Designing a minibinder for shark and ray BRICHOS domain-containing protein 5

The target was BRICHOS domain-containing protein 5 from Elasmobranchii, the sharks and rays, and the sequence used may be just one domain of it.

Target sequence: MVSQSAVVNKEEDLVTFHIMDRNHTAVVLFDSKNGLVCYQPGGGNICLVRKMLAADQKNIHTVITAQKHKLLLPRNETQFSREYLGILSRKKVDPLTLGDHIDRLCNHTSIYWLQKSNRPAQQRLIYFCIDICFPNNVCVSVCFYYLPD

Starting design, 73 residues: MKKTEKEEAIEFFIELLEEFLEAGFPIYIDKEVFDALSGYKEFRKLIKKYENNFILRDENGSVYIYPRDYPPK

The predicted pose of the binder on its target:
């Protein structure tokens, strides 16, 4: 069973999730000042970056307004959705272009841009997913896939 | 579709897969994709390299790769 915690830096408008799944910790960083979301899915050797969307702002607001720093609750009545994010290019992104927080998280990694897709083709893909849960009983399963052209 | 471009994409994916296997990250792969990748020597070498570190499960058209350190009881 996965567990999650969130660290809020209110002055920097930054929320960082630590998602623990057995032997590893995925990191998801929401940088509202720079309008970016960064995923470090597991081994610490890659980072995946996308632009922040309005739905992200809504979900992050619930984290920032949560009054106690608790572990995220079990998902008894959780509303669940799934998002597919494609790795668009094998070309690495320069961490210096991503703001200080993502630079610090990822400057020792390979960084790739993501594209959100509403309906990725099932037969194109090798993919892996992580679950991100917010205090308002909403969880999003974020699935990363590689798009061959 | 260019053959070299497809081969580069597969090599890139195999490198990503190795990063996640090394880190112990659970991964799932569409079964048809898994079977197709099994035709590539580099993929078979990767699976054999980590065969003592993970468990394969076939679940609803996907192959699920779990680190052995966290198998169910």
């Amino acid at each position: 069973m996965v567990s999650q915690s969130a660290v809020v830096n209110k002055e920097e408008d930054l929320v960082t999730f630590h998602i623990m799944d057995r032997n590893h910790t995925a990191v998801v960083l929401f940088d509202s000042k720079n309008g970016l979301v960064c995923y470090q899915p597991g081994g610490g050797n890659i980072c995946l970056v996308r632009k922040m969307l309005a739905a992200d702002q809504k979900n992050i607001h619930t984290v920032i307004t949560a009054q106690k720093h608790k572990l995220l609750l079990p998902r008894n009545e959780t509303q669940f959705s799934r998002e597919y994010l494609g790795i668009l290019s094998r070309k690495k992104v320069d961490p210096l272009t991503l703001g200080d927080h993502i630079d610090r998280l990822c400057n020792h990694t390979s960084i790739y841009w993501l594209q959100k897709s509403n309906r990725p083709a099932q037969q194109r893909l090798i993919y892996f997913c992580i679950d991100i849960c917010f205090p308002n009983n909403v969880c999003v399963s974020v699935c990363f896939y590689y798009l061959p052209d | 579709m260019k053959k070299t471009e497809k081969e580069e994409a597969i090599e890139f994916f195999i490198e990503l897969l190795e990063e996640f296997l090394e880190a112990g990250f659970p991964i799932y792969i569409d079964k048809e994709v898994f079977d197709a990748l099994s035709g590539y020597k580099e993929f078979r070498k990767l699976i054999k390299k980590y065969e003592n570190n993970f468990i394969l499960r076939d679940e609803n058209g996907s192959v699920y790769i779990y680190p052995r350190d966290y198998p169910p009881k």

The site was built mostly of strands. Target residues Leu125 to Ile130 offered hydrophobic side chains and exposed backbone, with Ile87, Arg90, Tyr112 and Tyr146 toward one end and His24, Pro41 and Asn45 toward the other. The binder approached it mainly with its first helix and first strand. Every structure and every judgment of binding here was computed, not measured.

The first variant combined F12Y and Y66F. Binder Phe12, in the first helix, lay against target Ile87, Arg90, Tyr112 and Tyr146, while Tyr66, in the third strand, had no consistent partner. If both mutations were made, binding was predicted to be poorer. No reliable pose emerged. A hydroxyl may have fitted badly at the enclosed position 12, though the two mutations were not separated.

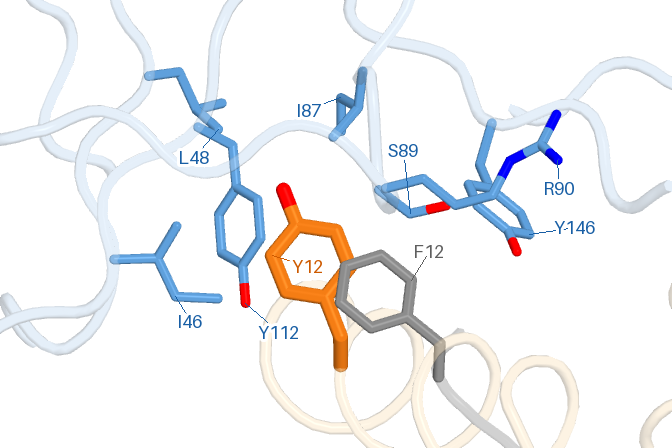
F12Y near target Ile87, Arg90, Tyr112 and Tyr146, with the old side chain gray, the new one orange and target residues blue. In every panel, a dashed line is a polar contact in that particular model; only those that persist from model to model count as bonds in the text.

Y66Q replaced that same unengaged tyrosine with glutamine. Per the model, it probably did not alter affinity. The pose was uncertain, but the result suggested that this ring contributed little, and the starting design was retained.

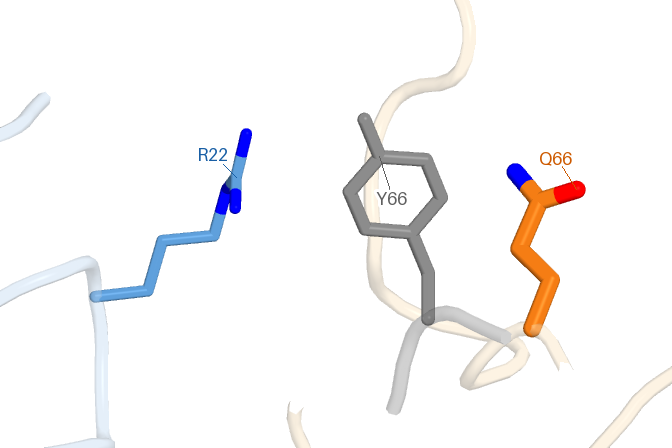
Y66Q near target Arg22.

A9D and Y28P came next. Binder Ala9, in the first helix, touched target Tyr146, and Tyr28, in the first strand, lay against target Tyr127 and paired with its backbone. The variant was expected to bind on par with the starting design, and was not adopted. Asp9 formed a salt bridge with target Arg90 and a hydrogen bond to Tyr146. Pro28, lacking an amide hydrogen, lost the strand pairing and only grazed target Ile126. A gain and a loss may have cancelled.

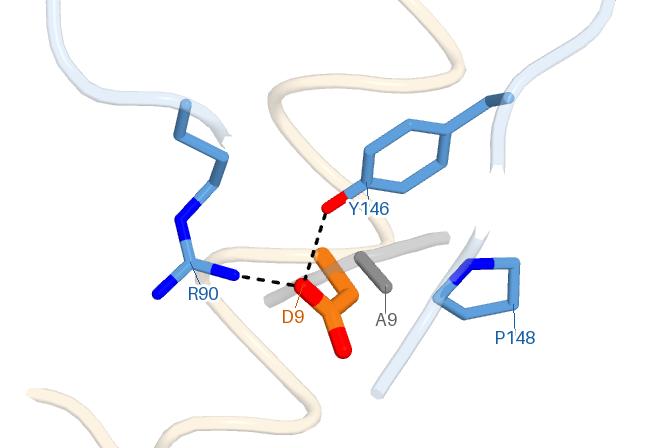
A9D near target Arg90, Tyr146 and Pro148.

L37F changed a leucine in the second helix that had no regular contact with the target. With this mutation, binding was likely to be better, and it became the working design. Phe37 reached target Pro148, and binder Glu19 gained contacts with target Pro41 and Gly43. The larger ring plausibly bridged a gap that leucine could not.

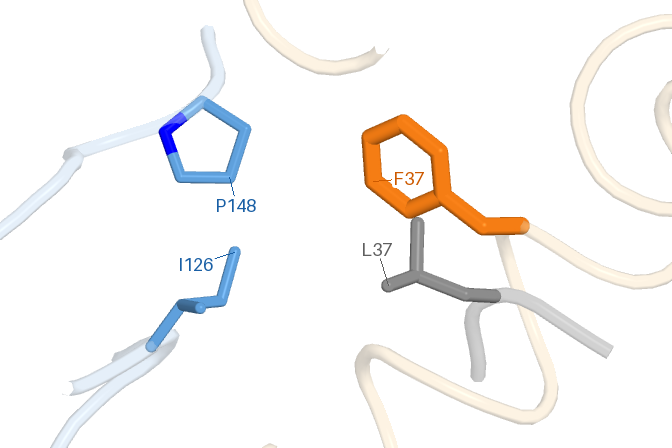
L37F near target Ile126 and Pro148.

E22D was paired with V33F. Binder Glu22, in the first helix, touched target Gly43 and made a backbone hydrogen bond to His24; Val33, in the second helix, rested on target Arg124 and Ile126. Per the model, the pair probably lowered affinity. Asp22 kept the hydrogen bond but lost Gly43, Phe33 lay on target Leu125 and Leu147 instead, and binder Glu19 lost its recent gains. Either the shorter acid or the bulkier ring could have shifted the helices.

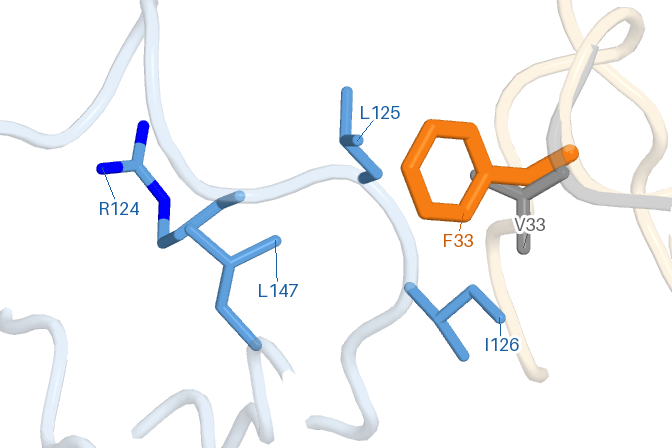
V33F near target Arg124, Leu125, Ile126 and Leu147.

Another variant combined E5K, E19D, E22D and Y28H. In the first helix, binder Glu5 brushed target Arg90, Glu19 hydrogen-bonded to the target backbone from Gly43 to Ile46, and Glu22 met target His24 and Gly43. Tyr28 paired with target Tyr127. The variant was predicted to bind more weakly than the working design. Its placement was unresolved; aspartate at 19 may have been too short for those hydrogen bonds, but no mutation could be singled out.

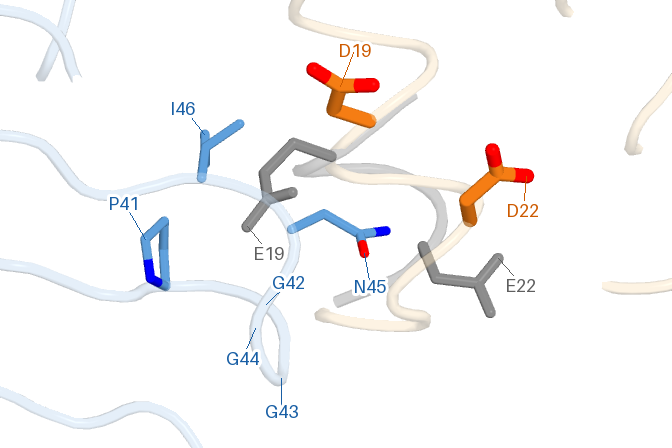
E19D and E22D near target Pro41 through Ile46.

E15M, F20L, D30E and Y70F were then made together. In the first helix, binder Glu15 touched target Ile46, and Phe20 touched Pro41, Phe128 and Phe144. Asp30, in the first strand, paired with the backbone of target Leu125, and loop residue Tyr70 skimmed target Val2. Given these mutations, binding was likely to be better, and all were carried forward. Met15 settled on target Tyr112, Leu20 stayed on Phe128, and Phe70 met Arg22 and Asn23. Glu30 gave up the backbone pairing, while binder Phe13 gained target Leu125. Added nonpolar packing may have outweighed the losses, though the credit belonged to the set.

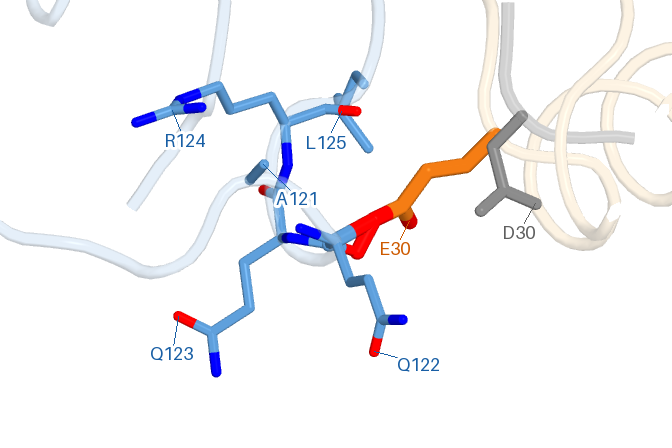
D30E near target Ala121 through Leu125.

L17R and F25M altered binder Leu17, in the first helix against target Ile126, and loop residue Phe25, which sat among target His24, Pro41, Phe128 and Ile130. Per the model, they probably lowered affinity sharply. No dependable pose was found. Both a charge against isoleucine and the loss of a well-surrounded ring were plausible causes.

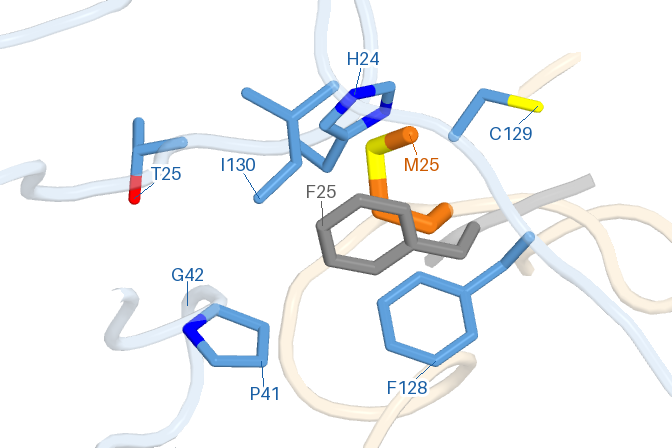
F25M, overlaid on the earlier design's pose, near target His24, Pro41, Phe128 and Ile130.

E5K was tried alone, at a point when binder Glu5 formed a salt bridge with target Arg90. The variant was expected to bind more strongly than the working design, and replaced it. Lys5 only brushed target Arg90 and Asp149, while binder Phe37 gained target Leu125. The contacts did not clearly explain the gain, although Glu5 had been close to the like-charged Asp149 in the starting design, and lysine may have eased a repulsion. The result also suggested that the other mutations had caused the earlier decline involving E5K.

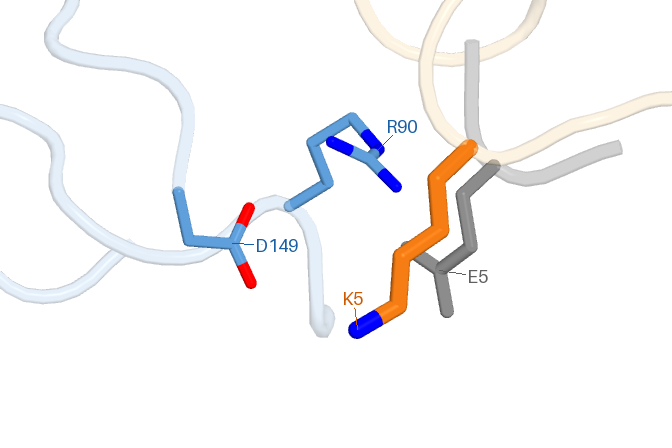
E5K near target Arg90 and Asp149.

I27V and D69Q followed. Binder Ile27, in the first strand, rested on target Ile126, and loop residue Asp69 lightly touched target Asn23. If both were made, binding was predicted to be better, so both entered the working design. The new side chains kept the same partners, and binder Gly24 gained a backbone hydrogen bond to target Asn23. A subtle adjustment in fit was possible, but could not be assigned to either mutation.

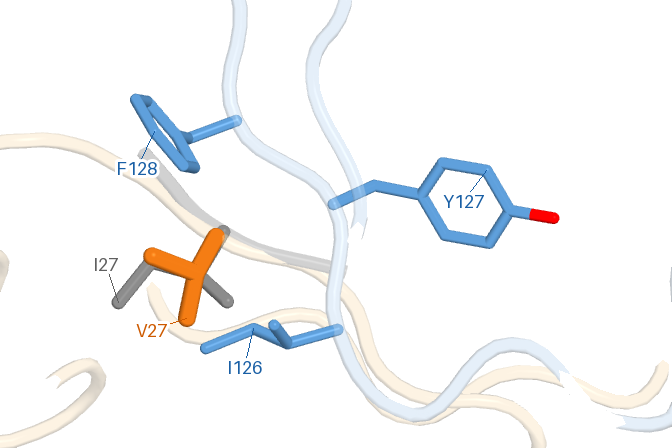
I27V near target Ile126, Tyr127 and Phe128.

E8L removed the first-helix glutamate that formed a salt bridge with target Arg90. Per the model, it probably lowered affinity. Leu8 found no lasting partner, and binder Phe12 exchanged Arg90 for target Ser89. This single mutation suggested that the acid both paired with the arginine and held it against the phenylalanine ring.

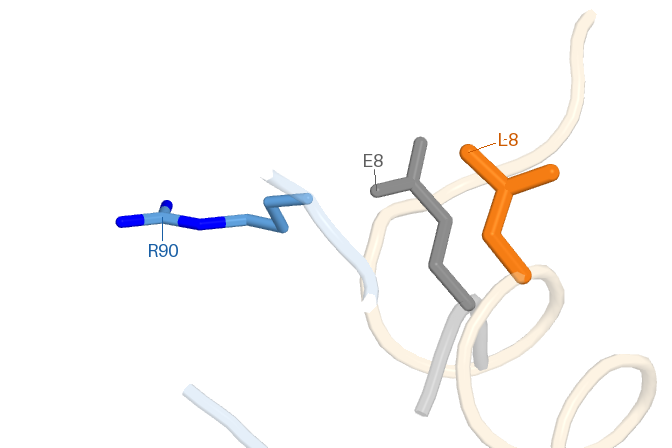
E8L near target Arg90.

E8K, F12L, A23M and V27L formed another variant. Binder Glu8 paired with target Arg90, Phe12 occupied the patch around target Ile87 and Tyr112, Ala23 in the first helix grazed target Asn23, His24 and Gly42, and Val27 touched target Ile126. The variant was expected to bind far more weakly than the working design. It could not be placed with confidence. Setting lysine beside arginine while shrinking the neighboring ring was a likely, though unisolated, cause.

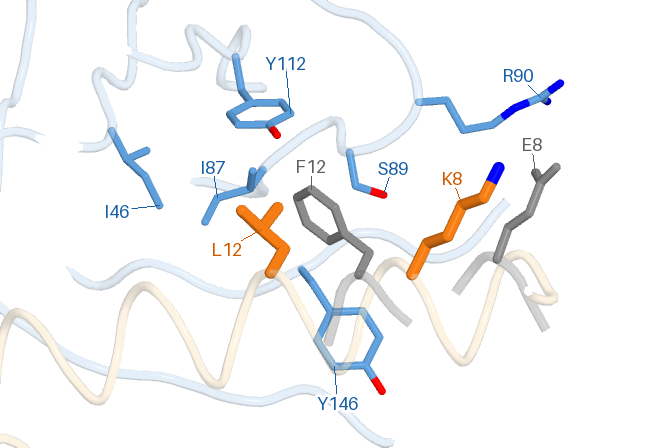
F12L and E8K near target Ile87, Arg90, Tyr112 and Tyr146.

E8K was also combined with F13A, A23G and P26V. Besides Glu8 at target Arg90 and the lightly engaged Ala23, these changed first-helix Phe13, on target Leu125, Ile126 and Tyr146, and loop residue Pro26, on target His24. With this set, binding was likely to be much poorer. Lys8 made no stable contact, Ala13 retained only Tyr146, Gly23 remained marginal, and Val26 left His24. Losing the salt bridge and hydrophobic cover together probably mattered.

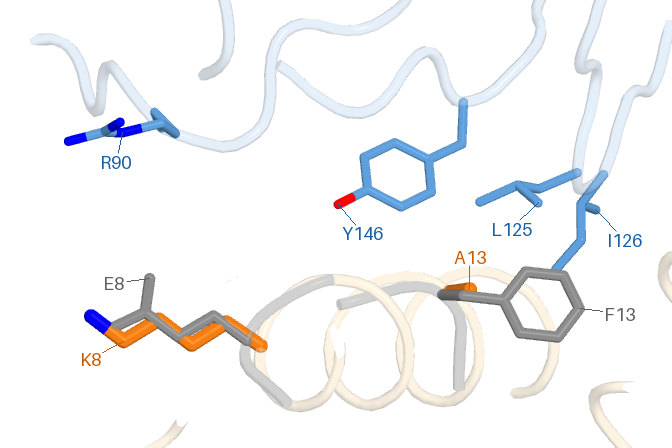
F13A and E8K near target Arg90, Leu125, Ile126 and Tyr146.

S62E and K73Q changed binder residues in the third strand and at the C-terminus, neither in steady contact with the target. Per the model, they probably lowered affinity. Glu62 hydrogen-bonded to target Tyr127 and Gln73 skimmed Arg22, but binder Ala9 lost target Tyr146 and Phe37 lost Leu125. The new polar contacts may have come at the expense of existing packing.

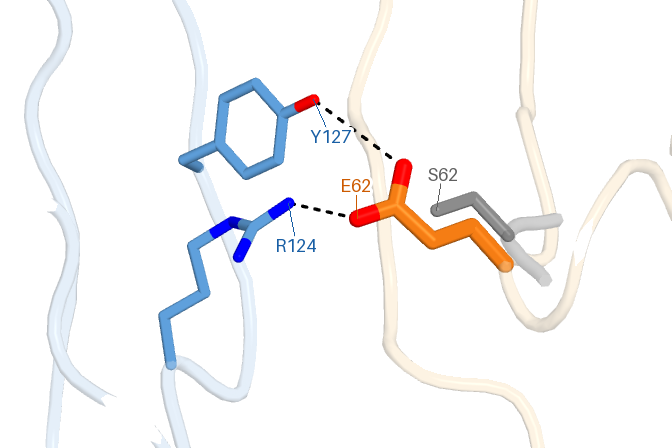
S62E near target Arg124 and Tyr127.

E8K, F12K, Y28K and F70Y were tried together. Binder Glu8 and Phe12 both met target Arg90, Phe12 also covered the Ile87 patch, Tyr28 paired with target Tyr127, and Phe70 lay on target Arg22 and Asn23. The variant was predicted to bind far more weakly than the working design. No trustworthy pose resulted. Lysines crowding Arg90 and the loss of aromatic packing could each have contributed.

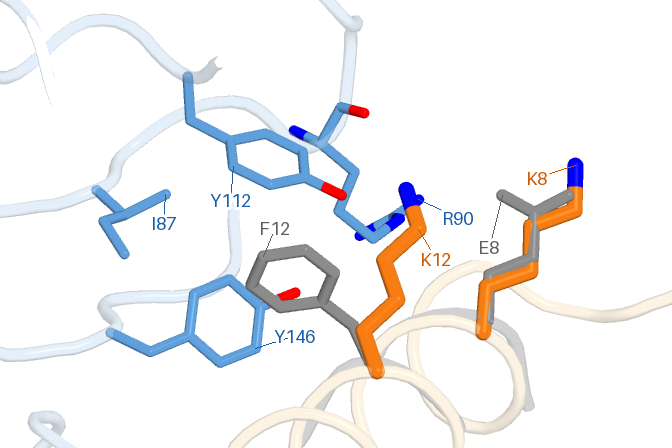
F12K and E8K, overlaid on the earlier design's pose, near target Ile87, Arg90, Tyr112 and Tyr146.

F13A and A23N revisited binder Phe13, on target Leu125, Ile126 and Tyr146, and Ala23, which skirted target Asn23, His24 and Gly42. If both were made, binding was expected to be much poorer. Asn23 of the binder touched target Gly42 and hydrogen-bonded to the Gly43 backbone, but Ala13 again lost Leu125 and Ile126. Both variants containing F13A fell steeply, which implicated the missing ring, although position 23 changed each time too.

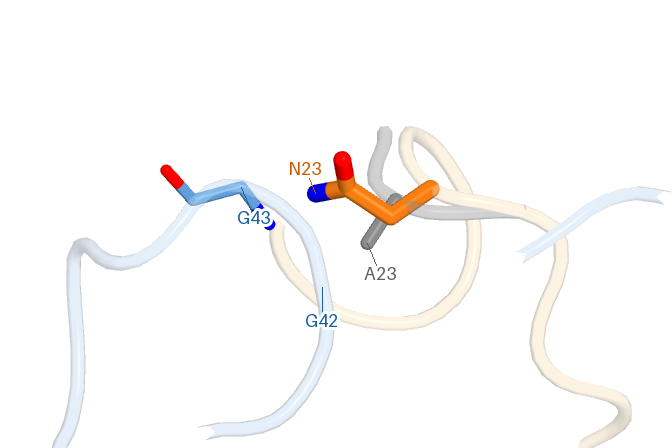
A23N near target Gly42 and Gly43.

The best design overall carried E5K, E15M, F20L, I27V, D30E, L37F, D69Q and Y70F. It was predicted to bind far better than the starting design, with a confidently modelled interface.

Final design: MKKTKKEEAIEFFIMLLEELLEAGFPVYIEKEVFDAFSGYKEFRKLIKKYENNFILRDENGSVYIYPRQFPPK

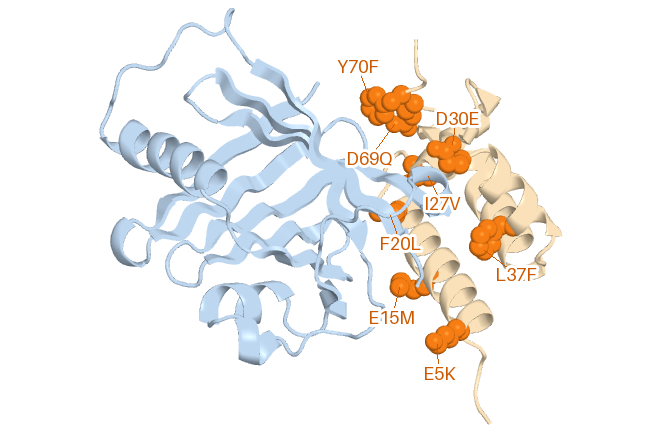
The final complex, with the target pale blue, the binder pale orange and side chains that differ from the start as orange spheres.

The predictions favored a broad hydrophobic face on the binder. Phe12 covered target Ile87, Arg90, Tyr112 and Tyr146, while Phe13, Leu17, Val27, Ile29, Val33 and Phe37 shared target Leu125 and Ile126. Leu20 and Phe25 met target Phe128, and Phe70 lay on Arg22 and Asn23. Around this face, the model preferred an acid at binder position 8 for target Arg90, and lysine over glutamate at 5. It also retained Glu19 at target Asn45 and the backbone pairing of Tyr28 with target Tyr127.

The predictions argued against removing the acid at 8 and, on evidence from combined mutations, against replacing the phenylalanines at 12, 13 and 25, putting charge at 17, or shortening the glutamates at 19 and 22. New hydrogen bonds at the rim brought no predicted benefit when packing was lost alongside them.